# Binder variants against the helix-turn-helix protein InsJ-like IS150

The target was the bacterial insertion element IS150 protein InsJ-like helix-turn-helix domain-containing protein.

Target sequence: MAPPSKPDSKPLSLAESGTVNPHAQDVQDAAFIDSDFFDPRDLVQVRYEMLRRVRTEGQTIVDIATRFGVSRPTFYKAQADFEREGLAGLLPVKRGPHGPHKITDEVMAFIEAARAQEEGLDAQGLVERIAQHFGLAVHRRTVERALARSKKKRR

Starting minibinder sequence: SMKEELLKAMLELAKKNGLTEEEIEKLEKLMRESVDGIPPFPESDAEILGKAFERAIRRLARKKQ

Here is the predicted structure of the unmutated complex.
């Protein structure tokens, strides 16, 4: 009887980081079944690879969603989240009020007003201002991405 | 580029963990394909993907032992 190659804490470690794929047993993609590099329990890796397969290899959403054990709505949501937030959007981090929050239009208006009043106000300063004004814990990189999206997108 | 810096770091990690040259070559192809068709990586995204690559590299290394 072969023991696990490592302690049984690995799935627990993924759960603590919030990256467990709840549909790991439904992943039927050959690369994830046959390769130890790809891990069907790693939600980041699964979501990233499924989006990449459609984007860069021209595979259909129907085939990829089936192979990766997700519904088409789940696929489209992951795709939209990735387009908006990059890899941070693939994390299942919406665990109560302590997790990172997305920047709404209301928060974005606050950011723009604060920067108009204070030149040189950086993303870290904005994180603190958002927490003070809205009571929201927004990650610094979320603010950075929001500023990049809004700055000079239209010329 | 952030993508090339990420790839270089992961290949050094693979060497440090005892993967063979053949395994490292296969790993490089997989990682490069993963990064080539995706929008440019800000630094925070490179960290997230790098953690996933690192988990995979360490898993590969443990199976050899």
């Amino acid at each position: 009887m072969a023991p696990p190659s490592k302690p049984d804490s690995k799935p627990l470690s993924l759960a603590e980081s919030g990256t467990v794929n709840p549909h790991a047993q439904d992943v039927q993609d050959a690369a994830f079944i046959d390769s130890d590099f790809f891990d069907p329990r790693d939600l980041v890796q699964v979501r990233y690879e499924m989006l990449r397969r459609v984007r860069t290899e021209g595979q259909t959403i129907v085939d990829i969603a089936t192979r990766f054990g997700v519904s088409r709505p789940t696929f489209y949501k992951a795709q939209a989240d990735f387009e908006r937030e990059g890899l941070a959007g693939l994390l299942p981090v919406k665990r109560g009020p302590h997790g990172p929050h997305k920047i709404t239009d209301e928060v974005m208006a606050f950011i723009e007003a604060a920067r108009a009043q204070e030149e040189g106000l950086d993303a870290q300063g904005l994180v603190e201002r958002i927490a003070q004004h809205f009571g929201l814990a927004v990650h610094r990189r979320t603010v950075e991405r929001a500023l990049a999206r809004s700055k000079k997108k239209r010329r | 580029s952030m993508k090339e810096e990420l790839l270089k770091a992961m290949l050094e990690l693979a060497k440090k963990n005892g993967l063979t040259e053949e395994e490292i070559e296969k790993l490089e192809k997989l990682m490069r394909e993963s990064v080539d068709g995706i929008p440019p990586f800000p630094e925070s995204d490179a960290e997230i993907l790098g953690k996933a690559f690192e988990r995979a590299i360490r898993r590969l290394a443990r199976k050899k032992q």

All structures and outcomes here were predicted rather than measured, and real binding may differ.

## Helix 3 near target D36 and F37

In trial 1, the binder change R59H scored level with the starting design and was not kept. R59 had packed against target D36 and D39, forming a salt bridge with D39 while lying near the like-charged target R41. Histidine only grazed target D8, K10, D36 and R41, and binder F41 gained contact with target L87. The loss of attraction and relief from repulsion may have offset each other.

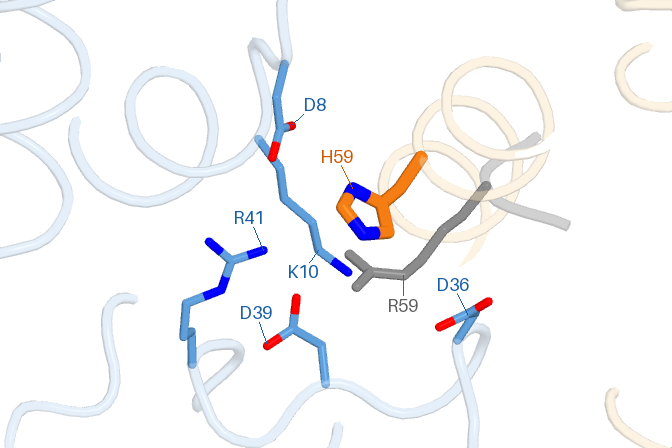
R59H is shown with target D8, K10, D36, D39 and R41, with the old side chain gray, the new one orange and target residues blue. Each close-up shows one of several predicted models, with close polar atoms joined by dashes; the text follows the consensus of the predictions, so the two can differ.

A56V, in trial 2, scored far below the starting design. A56 had rested against target F37, and the variant could not be placed reliably on the target. The branched valine probably needed more room than this site offered.

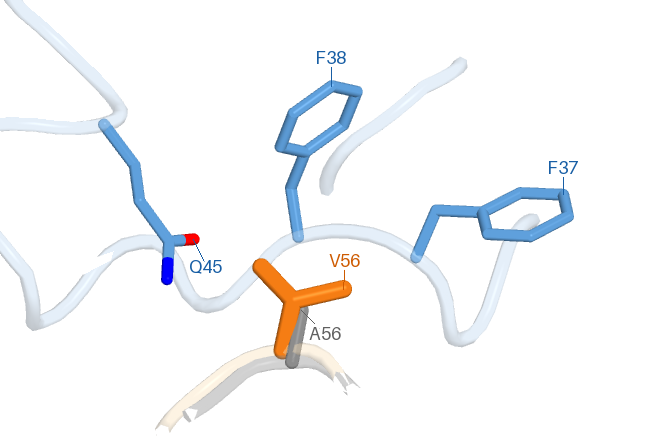
A56V is shown with target F37, F38 and Q45.

## The binder loop and its flanking helices

With S44E in trial 3, predicted affinity fell. S44, early in helix 3, had made no consistent target contact, and the variant's binding mode was uncertain, so the contacts did not explain the decline.

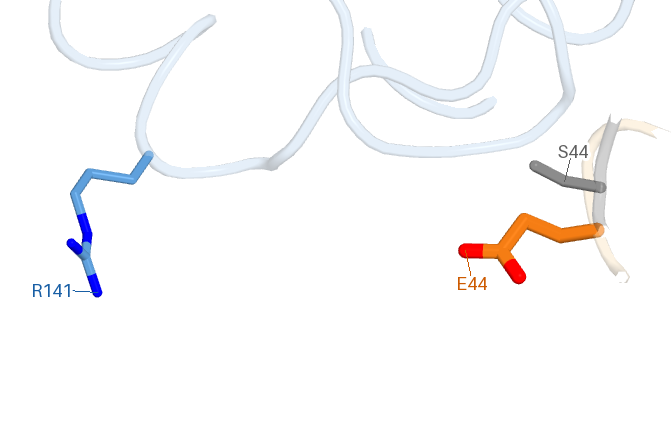
S44E is shown with target R141.

Trial 4 tested D45Y, a much poorer predicted binder than the starting design. D45 had packed against target L87 and hydrogen-bonded to its backbone. No dependable complex emerged, possibly because the long tyrosine could not reproduce that close polar contact.

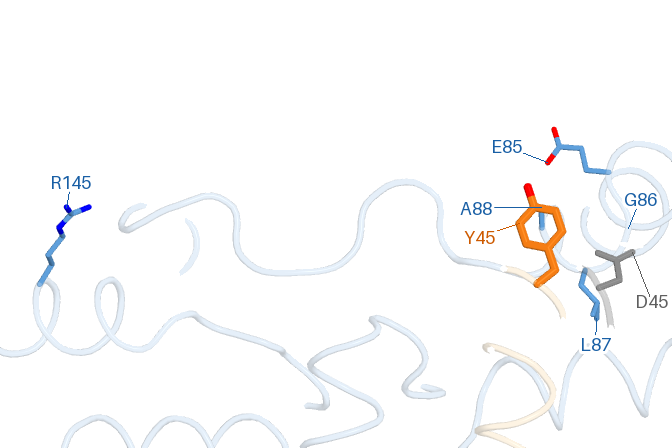
D45Y is shown with target G86, L87 and A88.

D45N, in trial 5, was inferior by the score, with an uncertain placement. Asparagine is close to aspartate in size but neutral, suggesting that the carboxylate itself mattered beside the backbone of target L87.

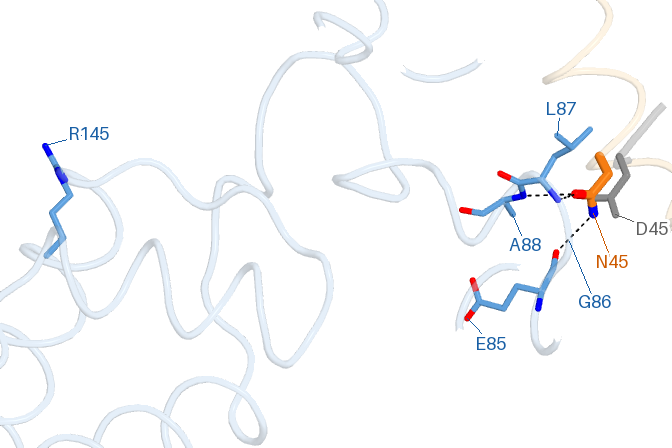
D45N is shown with target G86, L87 and A88.

In trial 6, I38K made predicted affinity fall sharply. I38, in the binder loop, had lain against target Y48 and F82. The variant had no well-defined bound position, plausibly because these aromatic rings offered little compensation for burying a charge.

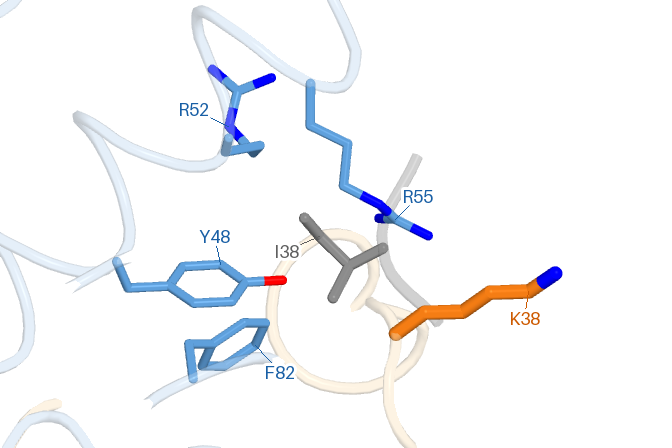
I38K is shown with target Y48, R52, R55 and F82.

Trial 7, S34Y+K63T, scored below the starting design. S34 in helix 2 had made a backbone hydrogen bond to target Y48, and K63 in helix 3 a salt bridge with target D36. The new complex was not reliably modelled. Added bulk at 34, lost charge at 63 or both could have been responsible.

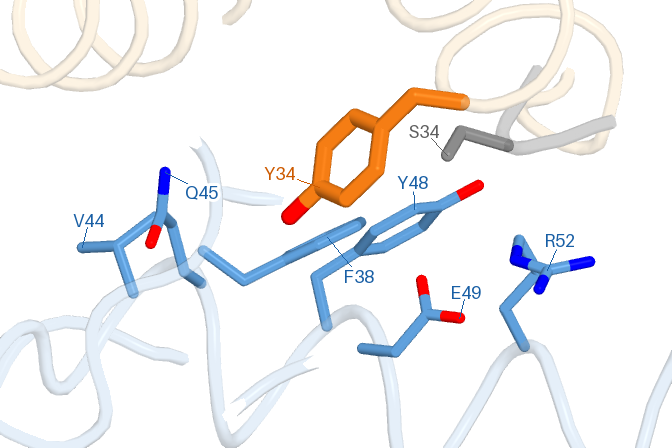
S34Y is shown with target F38, Q45, Y48 and R52.

D45F, in trial 8, was far inferior by the score and left the binder's position unresolved. A phenylalanine side chain cannot replace the hydrogen bond to target L87. Both aromatic replacements fared worse than asparagine, suggesting that bulk compounded the loss of the carboxylate.

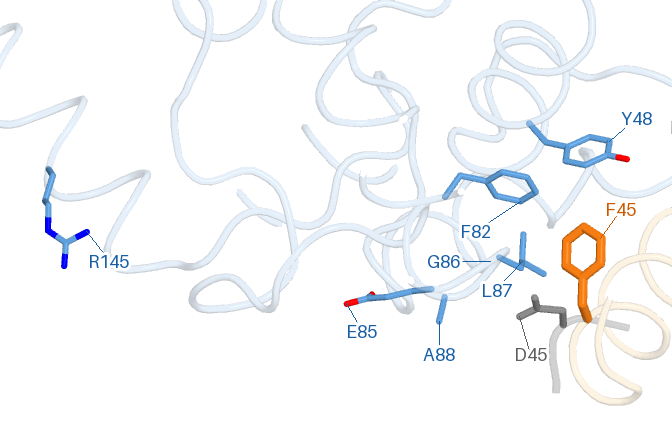
D45F is shown with target Y48, F82, G86 and L87.

## Helix 3 and the preceding loop

With R62E in trial 9, predicted affinity rose, and the variant became the best design so far. R62, late in helix 3, had lacked a stable target partner. Glutamate hydrogen-bonded to the backbone and side chain of target S9, while binder R55 and R59 gained packing against target K10. These gains apparently outweighed the proximity of the like-charged target D8.

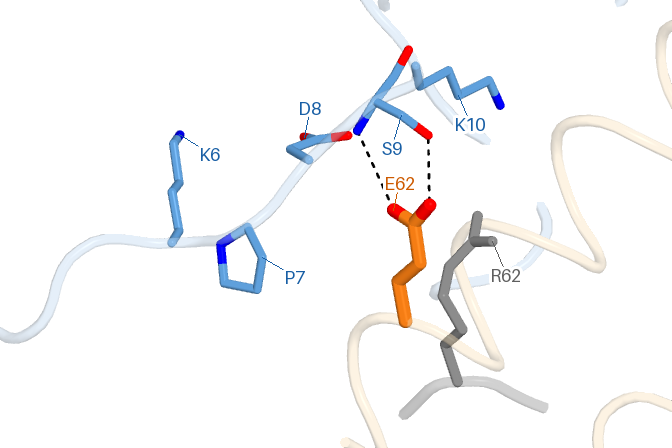
R62E is shown with target P7, D8, S9 and K10.

Trial 10 added P42T, which scored about the same as the R62E design and was not kept. Neither residue at this loop position consistently touched the target, which fitted the neutral result. Elsewhere, binder R55 came near the positive charge of target K10.

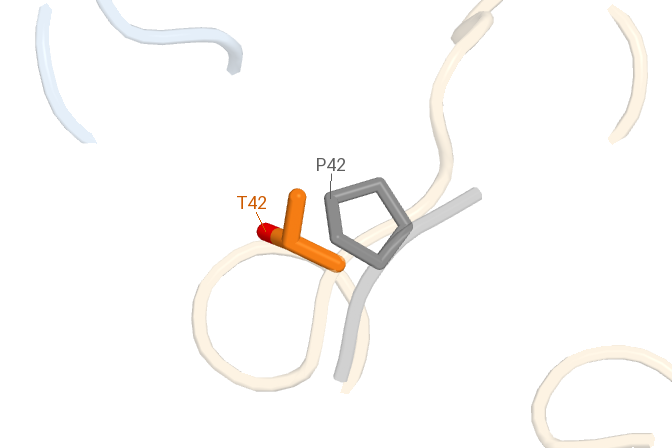
P42T is shown with no target residue close enough to be drawn.

I38L, in trial 11, gave a poorer predicted binder than the R62E design. In that design, I38 had touched target Y48 and L87. Leucine kept both and added target F82 and a backbone hydrogen bond to Y48, while binder P39 and D45 gained target F82 and G86, respectively. These extra contacts left the decline unexplained.

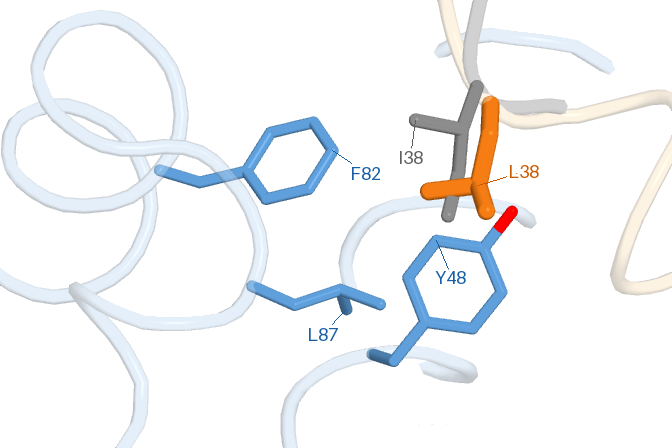
I38L is shown with target Y48, F82 and L87.

In trial 12, I48L scored far below the best design so far. I48, in helix 3, had nestled among target V44, L87, A88 and L91. Leucine no longer reached V44. Binder R59 also lost its packing against target K10, whose charge now lay near binder R55. Because the two side chains are isomers, this hydrophobic patch appeared sensitive to shape.

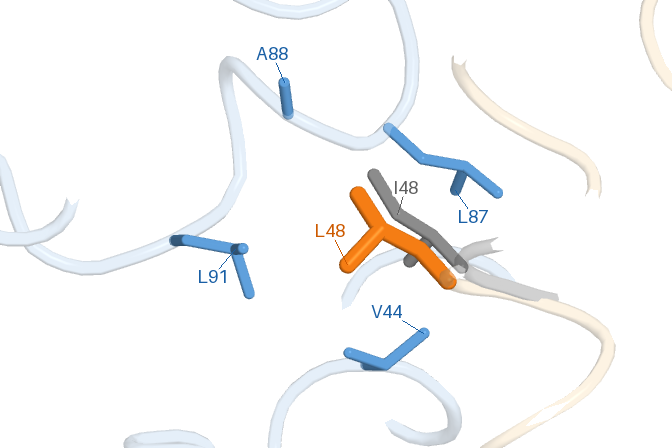
I48L is shown with target V44, L87, A88 and L91.

Trial 13 introduced I48F, and predicted affinity fell steeply. No trustworthy bound arrangement was obtained. The rigid ring presumably fitted the same patch poorly, again pointing to a preference for the shape of isoleucine.

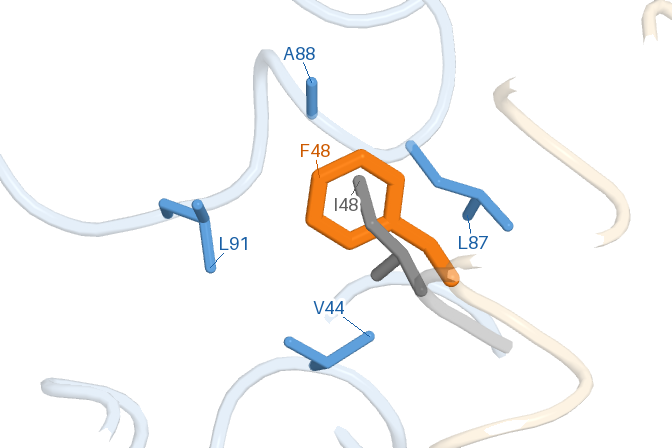
I48F is shown with target V44, L87, A88 and L91.

P42T+A52M, in trial 14, was superior by the score to the R62E design, and both changes were carried forward. A52 in helix 3 had touched only target V44, whereas the longer, flexible methionine also reached target Q45. Binder I48 lost its packing against target V44, as did binder D45 against target L87. T42 still had no regular target contact and had been neutral alone, making methionine the likelier contributor, although A52M was never tested separately.

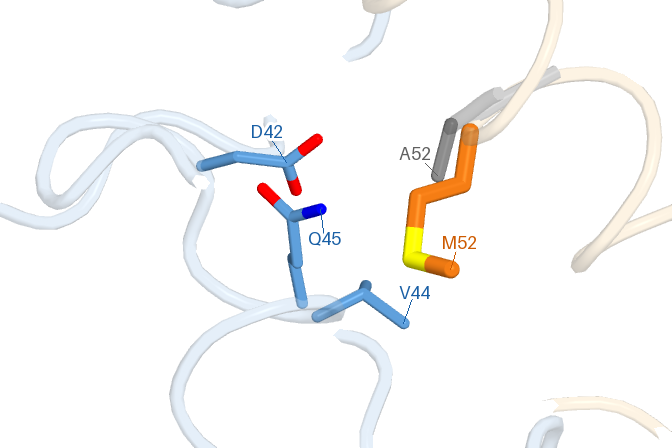
A52M is shown with target D42, V44 and Q45.

## Contacts around target F37, K10 and L87

In trial 15, L27F scored above the best design so far and was retained. L27 in helix 2 had packed against target F37, and phenylalanine extended that contact to target D36. The larger aromatic side chain probably covered this target loop more fully.

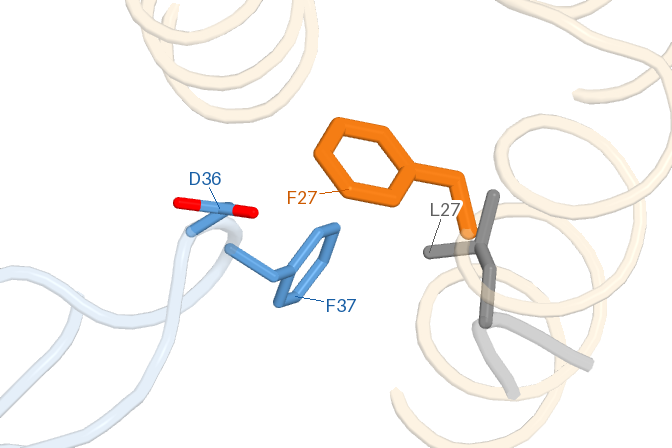
L27F is shown with target D36 and F37.

Trial 16 added R59Y, giving a better predicted binder that became the best design so far. R59 had formed a salt bridge with target D39 and a hydrogen bond to the backbone of target F38, but lay near the positive target K10 and R41. Tyrosine gave up those bonds and packed against target D8 and K10. Relief from repulsion combined with firmer packing may explain the gain, since histidine, tried in an earlier background, had made only glancing contacts and brought no benefit.

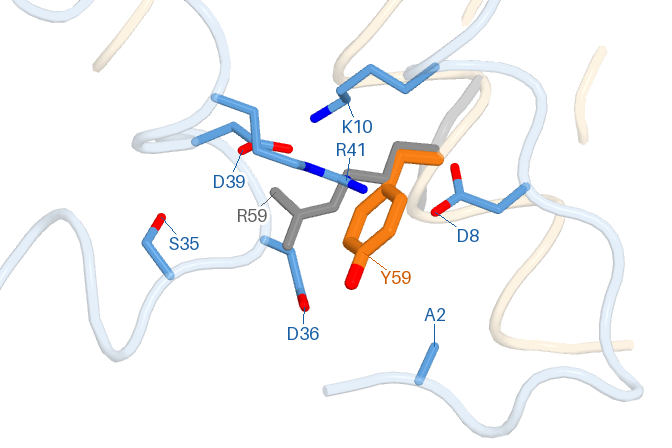
R59Y is shown with target D8, K10, D39 and R41.

Trial 17, I38D+D45Y, scored far below the best design so far and was discarded. I38 had contacted target Y48, F82 and L87, and D45 had hydrogen-bonded to the L87 backbone. The variant's placement was unreliable. D45Y had already been damaging alone, and a charge at 38 probably suited the hydrophobic patch poorly, but their shares could not be separated.

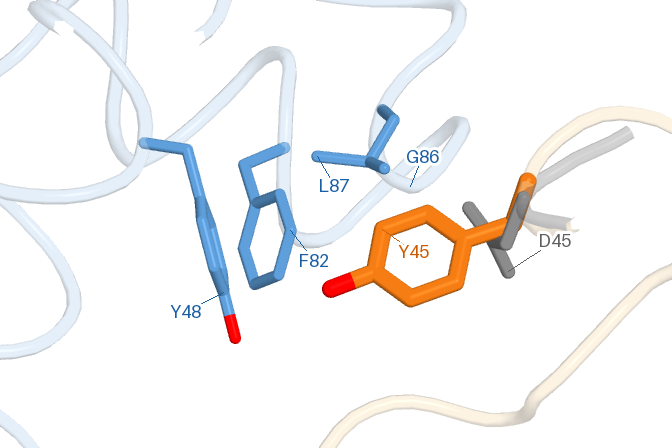
D45Y is shown with target Y48, F82, G86 and L87, with the variant laid onto the earlier design's pose.

## The interface as a whole

The best design overall came from trial 16 and carried L27F+P42T+A52M+R59Y+R62E. It scored far above the starting design, and its interface was predicted with confidence.

Final sequence: SMKEELLKAMLELAKKNGLTEEEIEKFEKLMRESVDGIPPFTESDAEILGKMFERAIRYLAEKKQ

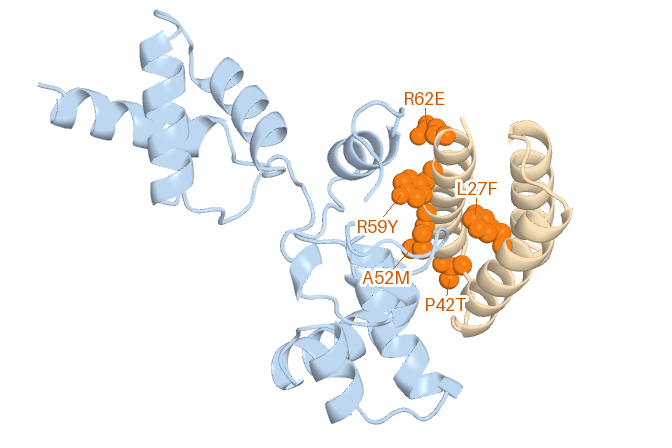
The whole final complex is shown with the target pale blue, the binder pale orange and the side chains that differ from the start as orange spheres.

The predictions favored a hydrophobic cluster around target F37, formed by binder F27, L30, M31, F53 and A56, with an aromatic ring at 27 and a small residue at 56. Against the surface formed by target Y48, F82, L87, A88 and L91, they favored isoleucine at binder positions 38 and 48, and aspartate at 45 to bond with the target backbone. Binder M52, introduced together with T42, covered target V44 and Q45.

Toward the target's N-terminus, the preferred binder residues were a neutral aromatic at 59 and a hydrogen-bond acceptor, glutamate, at 62. Binder R55 and K63 supplied salt bridges to target D42 and D36, respectively, although neither was varied alone. The predictions disfavored valine at binder position 56, glutamate at 44, an amide or aromatic ring at 45, charge at 38, phenylalanine at 48, and even leucine in place of either isoleucine.